Point mutations in a nanobody against a bacterial TUDOR domain protein

The target was the bacterial hypervirulence associated protein TUDOR domain-containing protein.

Target sequence: MQNRTMSYEIHIGDSVEWDWGNGTASGKVTERFTSKVSRTLDGTEVTRNATDDEPAYLVEQEDGSEVLKSASELRSA

Starting nanobody, numbered sequentially along the chain: EVQLVESGGGVVQPGGSLRLSCAASGFTISDYRTYWYRQAAGIERELIASINVDGRTYYVDSVKGRFTISRDNSENTMYLQMNSLRAEDTGLYYCAAKPSEWPGTPVDAISYWGQGTLVTVSS

A model of the two together, with the target as the first chain:
């Protein structure tokens, strides 16, 4: 199913969640990408192969740390 | 054995300055995300500043422009320079650390806490 046909869309400024081990982490979306993107985040290079149908997002947590996640890894908070 | 020890707290007048230190032992401070939290009486401990492995800093709005977090890797010590202090800054100040193994760990997943140093801002 294409991301366009799902009932949700993530926008810059939205609060989002993702799973980490047995817990849940959260943050606020700061950028949106629709093509391949790489960032060095806290010393680790992270790549997402974003497309129009599955964008990637840069997300900032409350401590200022950043993560790069595909739309399918996120849910609206 | 891992240990974080805060120092530099005290009594200061509004508008004054203090510099807090957080000395780390048992680990290399620059390999960790490190944090300053504070706890006022009757309130849950709150994050106020952080510095990540790459040296990038973050501040909550209430201290931005007044507080500066920094790190001296040769001394294995983190600092908090607090300027323009206000009565609302009164509280117990803690340093904290967590390993930076993967981006996206929960912010509150702290591995190590210091004992705290008391800052009192009173006229």
């Amino acid at each position: 199913m294409q991301n366009r046909t799902m009932s949700y869309e993530i926008h810059i400024g939205d609060s989002v969640e993702w799973d980490w081990g047995n817990g849940t982490a959260s943050g606020k979306v700061t950028e949106r990408f629709t093509s391949k993107v790489s960032r060095t985040l806290d010393g680790t290079e992270v790549t997402r192969n974003a497309t129009d149908d599955e964008p990637a997002y840069l997300v900032e947590q409350e401590d200022g740390s950043e993560v790069l996640k595909s739309a399918s890894e996120l849910r609206s908070a | 054995e891992v240990q974080l020890v805060e120092s530099g707290g005290g009594v200061v007048q509004p508008g004054g300055s203090l510099r807090l230190s957080c000395a780390a032992s048992g680990f290399t401070i620059s390999d960790y995300r490190t944090y300053w939290y504070r706890q006022a009486a009757g309130i849950e401990r709150e994050l106020i500043a952080s510095i990540n492995v790459d040296g990038r800093t973050y501040y909550v709005d209430s201290v931005k422009g007044r507080f500066t977090i920094s790190r001296d890797n040769s001394e294995n010590t983190m600092y908090l320079q607090m300027n323009s202090l206000r009565a609302e800054d009164t509280g117990l100040y803690y340093c904290a650390a967590k390993p930076s193994e993967w981006p996206g760990t929960p912010v509150d997943a702290i591995s190590y806490w210091g004992q705290g140093t008391l800052v009192t801002v009173s006229s």

All structures and binding outcomes here were predicted by computer, and none has been measured.

The first mutant was Y58T, in the nanobody's CDR2 loop, where tyrosine lay against the target's E62, D63 and G64. The binder ended up with about the same predicted affinity, and the mutation was not kept. Threonine touched target D63 and hydrogen-bonded to its backbone, while binder R56 gained a salt bridge to target E60. These polar contacts may have made up for the lost ring.

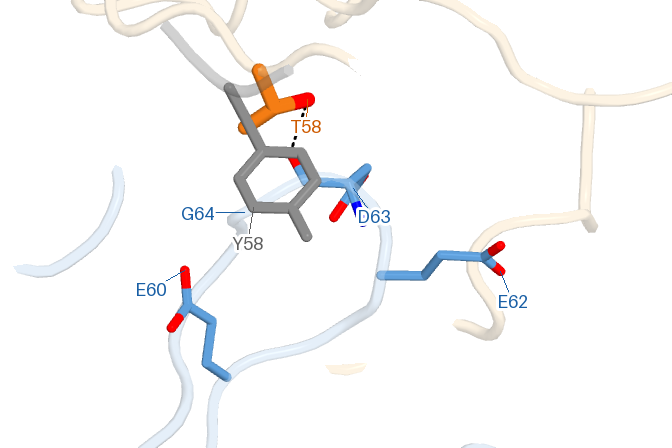
Y58T beside target E60, E62, D63 and G64, with the old side chain gray, the new one orange and target residues blue. Dashes in these pictures mark polar contacts in a single prediction; the discussion ignores those that don't recur across predictions.

S100E altered a CDR3 serine that only grazed target D42. The predicted grip loosened, so serine stayed. The glutamate could not be placed reliably, but a negative charge so near an aspartate was probably repelled.

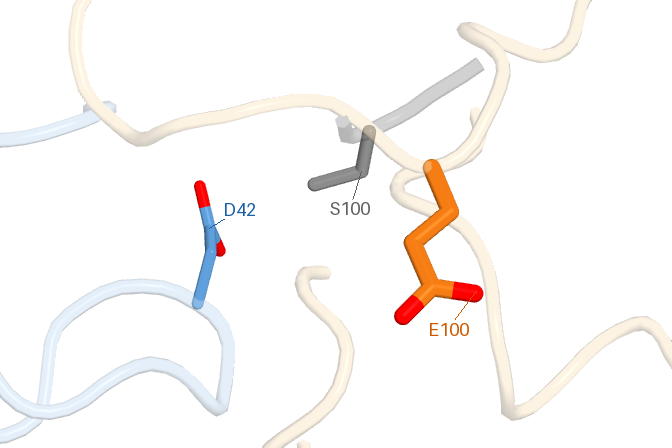
S100E with target D42.

In CDR2, V53A trimmed a valine that rested on target D42 and hydrogen-bonded to it through the binder's backbone. This left the modelled binder no more or less sticky and was not adopted. Alanine lost the packing but kept the hydrogen bond, suggesting that the side chain contributed little.

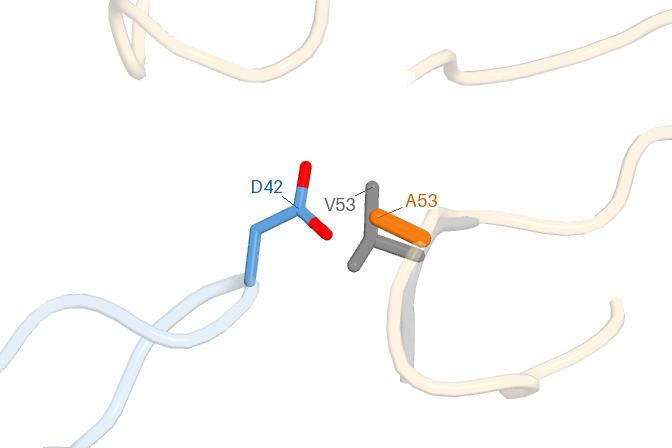
V53A with target D42.

T105F replaced a CDR3 threonine that leaned on target W20 and made a backbone hydrogen bond to target Q61. Applied to the best design so far, still the starting one, it was predicted to disfavor binding and was dropped. No dependable structure emerged. Phenylalanine can stack well with tryptophan, but there may have been no room for it here.

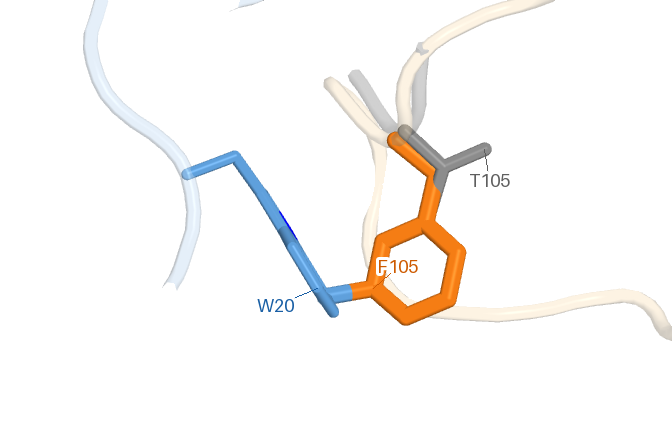
T105F with target W20.

As for V53H, which put histidine in place of the valine resting on target D42, the binder was expected to bind about as well as before. Valine was retained. The histidine's placement was uncertain, so contacts could not explain the result, though it fit a position tolerant of different side chains.

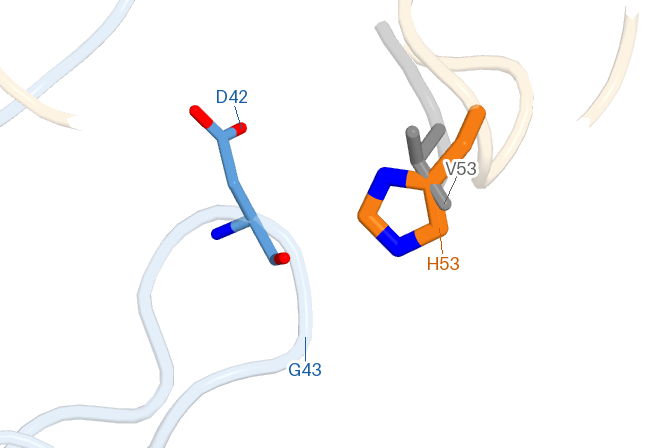
V53H with target D42 and G43.

G104V added a branched side chain to a CDR3 glycine whose backbone hydrogen-bonded to target W18. The computed grip weakened, and the mutant was set aside. Its geometry was unresolved, but valine may have crowded the target or resisted a backbone shape that glycine adopts easily.

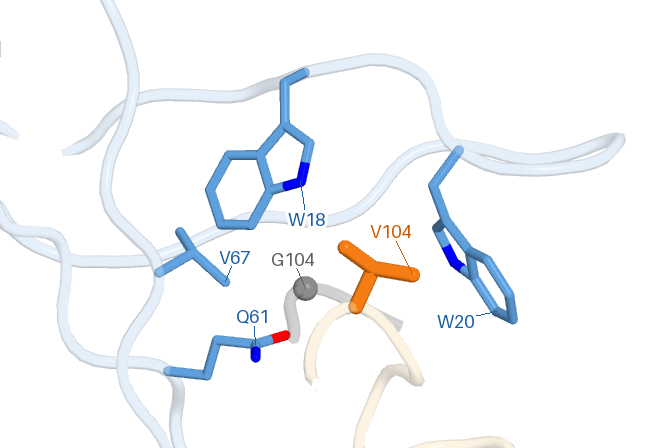
G104V with target W18, W20, Q61 and V67.

T105S removed a methyl group from the threonine contacting target W20 and Q61. It made the modelled binder stickier, and this mutant became the best design so far. Serine preserved both contacts, and nearby binder P103 gained a backbone hydrogen bond to target W20. The smaller side chain probably let the loop settle closer to the target's strand.

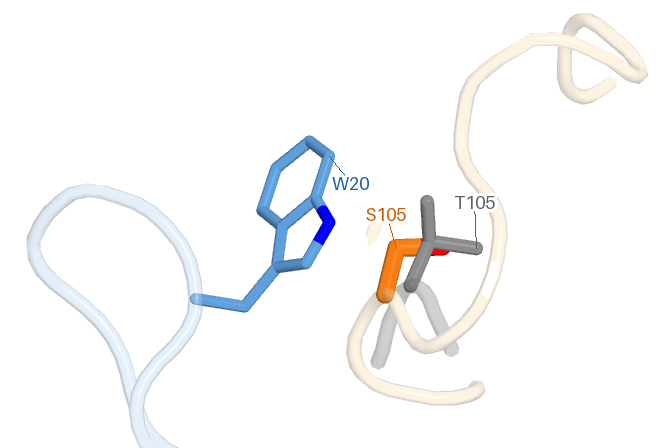
T105S with target W20.

N52G removed a CDR2 side chain that sat against target D42. Applied to the best design so far, it was computed to be neutral for binding and was not carried forward. Glycine hardly reached D42, but binder S100 now pressed against that residue, and binder R33 and R56 gained hydrogen bonds to the backbones of target D63 and G64, respectively. Losses and gains seemed to cancel.

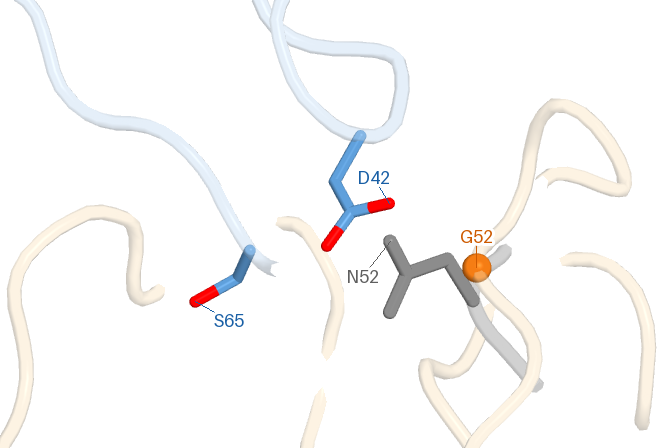
N52G with target D42 and S65.

V107R changed a CDR3 valine nestled against target Q61, E62 and D63. The binder ended up with far worse predicted binding, so valine stayed. Arginine might seem a natural partner for that acidic loop, but it could not be modelled with confidence. Its length may have spoiled a close fit that a favorable charge could not replace.

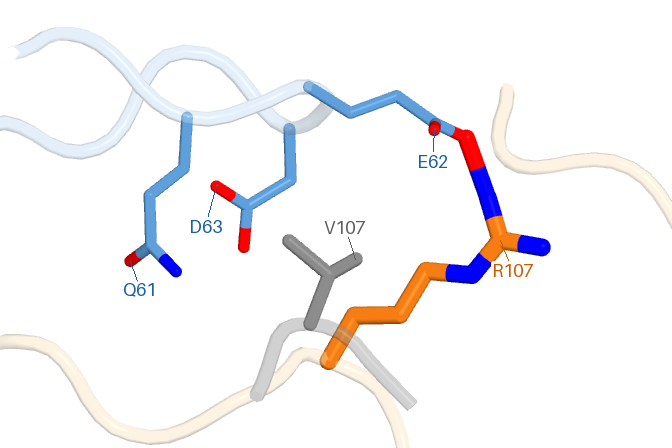
V107R with target Q61, E62 and D63.

The binder was next altered by K98G, at a CDR3 lysine in only faint contact with target D63. Its predicted grip loosened greatly, and the mutation was discarded. With no trustworthy structure for the mutant, so faint a contact did not explain the loss. The lysine may have supported the loop's shape or attracted the acidic target from a distance.

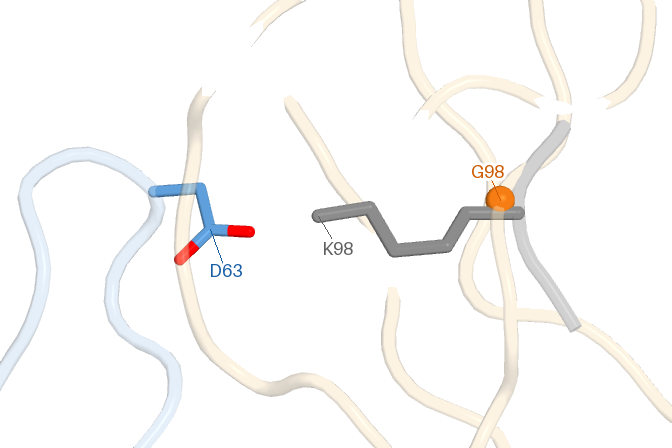
K98G laid onto the earlier design's pose, with target D63.

S105P replaced the recently introduced serine, which touched target W20 and bonded through its backbone to target Q61. It rendered the modelled binder far less sticky and was rejected. The new contacts were unclear. Proline restricts the backbone and lacks an amide hydrogen, and either property could have disturbed the bond to Q61.

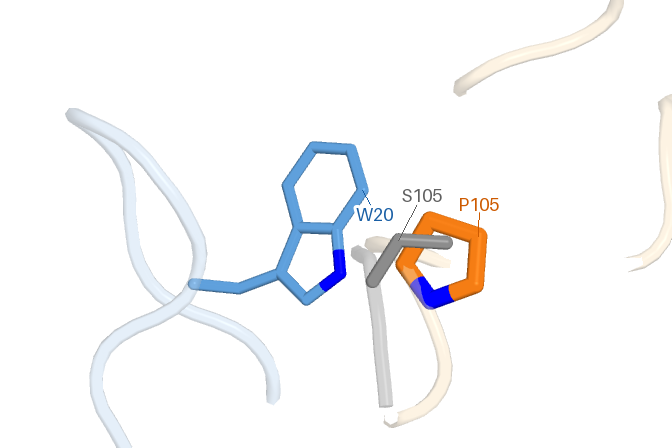
S105P with target W20.

G104P put proline at the glycine bonded to target W18. In the best design so far, it was predicted to disfavor binding strongly, and glycine remained. No reliable arrangement was found. Swapping the most flexible residue for the most constrained one probably kept the loop from following the target's strand.

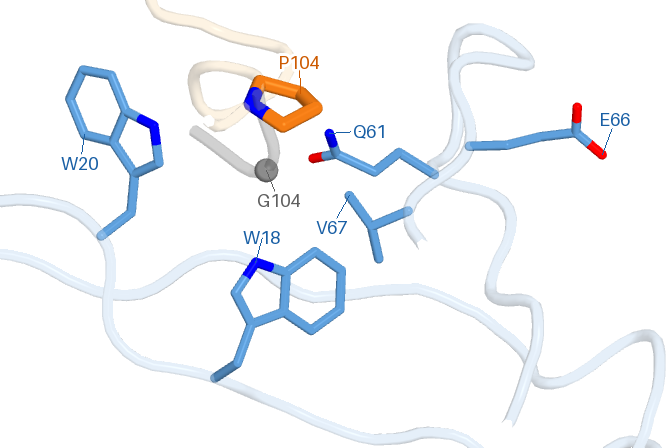
G104P with target W18, W20, Q61, E66 and V67.

P103L changed the CDR3 proline whose backbone hydrogen-bonded to target W20. The binder ended up with far better predicted affinity, making this mutant, with T105S, the best design so far. Leucine gave up that hydrogen bond and settled against target L41, D42 and V67. Covering the hydrophobic strand residues L41 and V67 likely drove the gain, although freeing the backbone from proline may also have helped.

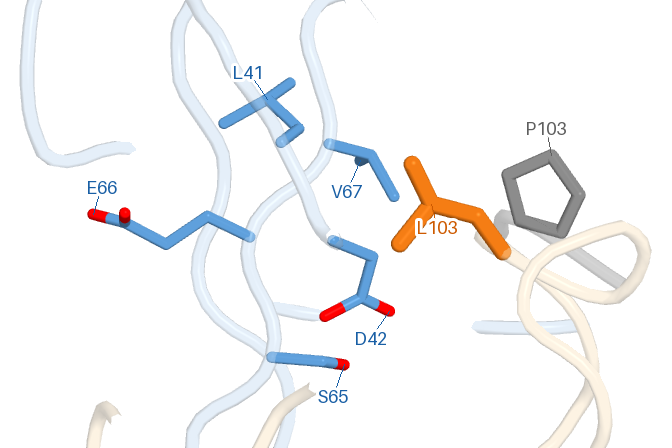
P103L with target L41, D42, S65, E66 and V67.

Y58V altered the CDR2 tyrosine, which by now hydrogen-bonded to the backbone of target E62 as well as lying across E62, D63 and G64. The expected grip stayed about as it was, and tyrosine was kept. Valine still touched target D63 and G64, while binder R56 traded its salt bridge with target E66 for a hydrogen bond to the G64 backbone. Again, the aromatic ring appeared dispensable.

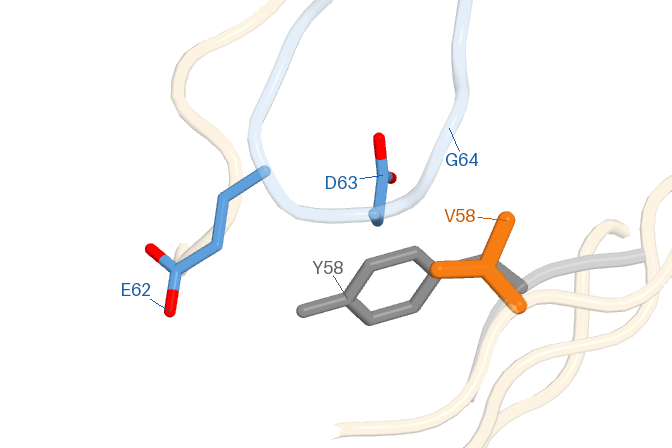
Y58V with target E62, D63 and G64.

S105Q put a longer polar side chain at the serine contacting target W20 and Q61. It left the binder far less sticky in the prediction and was not kept. Glutamine held both contacts, and binder D54 came up against target D42, but binder L103 lost touch with target D42 and V67. The extra bulk seemed to shift the loop at the leucine's expense.

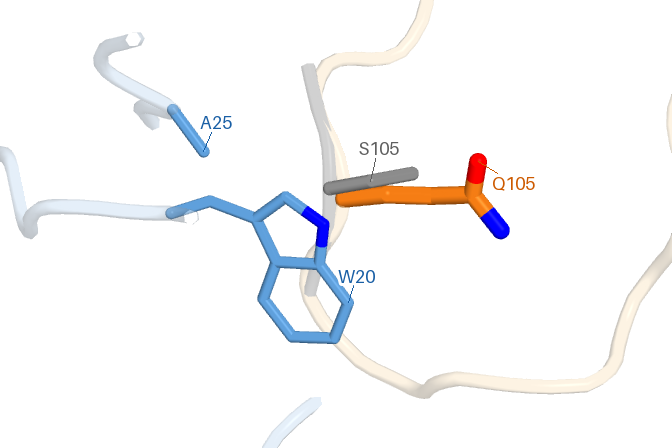
S105Q with target W20 and A25.

G104W placed the largest side chain at the glycine bonded to target W18. Applied to the best design so far, it disfavored computed binding and was dropped. Tryptophan kept the backbone bond and spread over target W18, V46, V67 and K69. However, binder L103 left target L41, D42 and V67 for T44. The new surface was apparently worth less than the leucine's former seat.

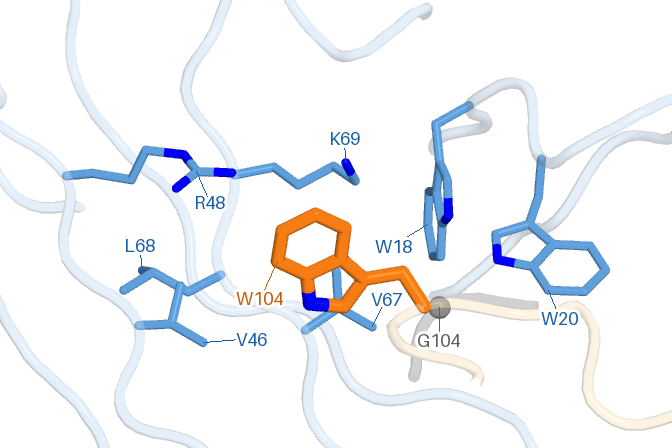
G104W with target W18, W20, V46, R48, V67, L68 and K69.

G104P then came up again, replacing the same glycine at target W18, now with binder L103 next door. Predicted binding ended up far worse, so glycine stayed. The structure was once more uncertain, and the leucine seemed unable to offset the likely strain on the backbone.

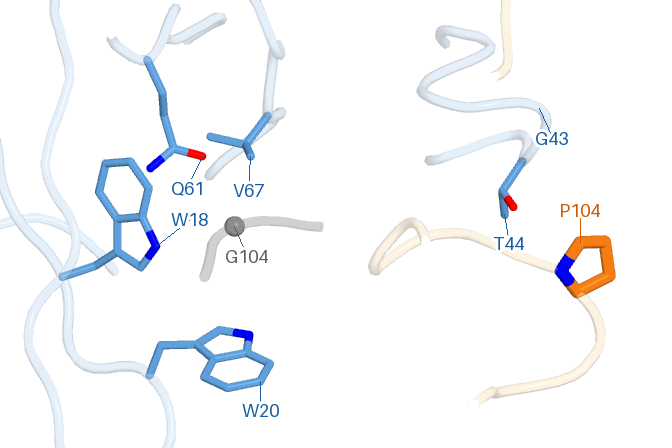
G104P laid onto the earlier design's pose, with target W18, W20, G43, T44, Q61 and V67.

N52G was also repeated. In the design carrying L103, the asparagine hydrogen-bonded to the backbone of target G64 and touched target S65. The predicted grip tightened, and the mutation was kept. Glycine only brushed target D42, but binder R33 gained a hydrogen bond to the backbone of target D63 and a contact with S65, perhaps by using the vacated space. Since the same mutation had been neutral before P103L, its value appeared to depend on how CDR3 sat on the target.

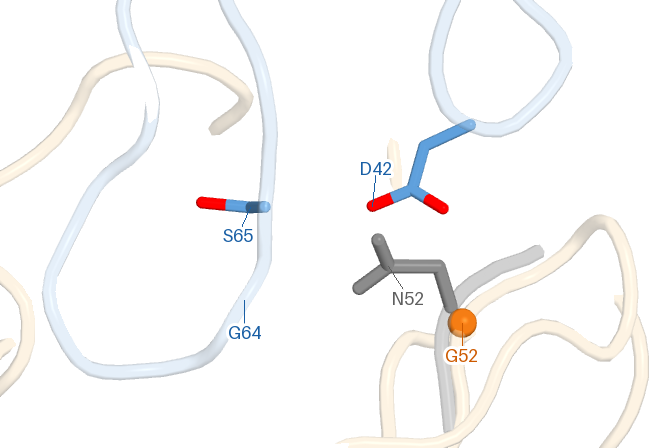
N52G with target D42, G64 and S65.

The best design overall combined N52G, P103L and T105S. It was predicted to bind far better than the starting nanobody, and its interface was modelled with confidence.

Final sequence: EVQLVESGGGVVQPGGSLRLSCAASGFTISDYRTYWYRQAAGIERELIASIGVDGRTYYVDSVKGRFTISRDNSENTMYLQMNSLRAEDTGLYYCAAKPSEWLGSPVDAISYWGQGTLVTVSS

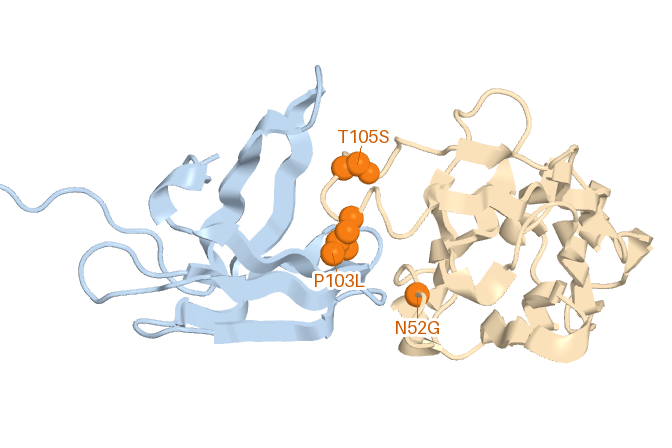
The whole final complex, with the target pale blue, the binder pale orange and the side chains that differ from the start as orange spheres.

The predictions favored a binder whose CDR3 lay closely along the target's strands. That meant a hydrophobic leucine at 103 reaching target L41 and V67, glycine at 104 bonding to target W18, and a small serine at 105 beside target W20 and Q61. Compact V107 suited target Q61, E62 and D63 far better than arginine did, and K98 was worth keeping despite its scant contact. Binder W102 and P106 also touched target W20, though neither was varied.

The rest of the modelled interface centered on the target's acidic residues. Binder R33 and R56 formed salt bridges with target D42 and E66, respectively, while binder Y35, L47 and S50 gathered around target D63. None of these was mutated, so their importance was inferred from structure alone. Binder positions 53 and 58 tolerated the replacements tried, and glycine was preferred at 52 once L103 was present.

The predictions argued against a negative charge at binder position 100, proline or added bulk at 104 and 105, and new contacts that came at the cost of pulling L103 off its hydrophobic patch.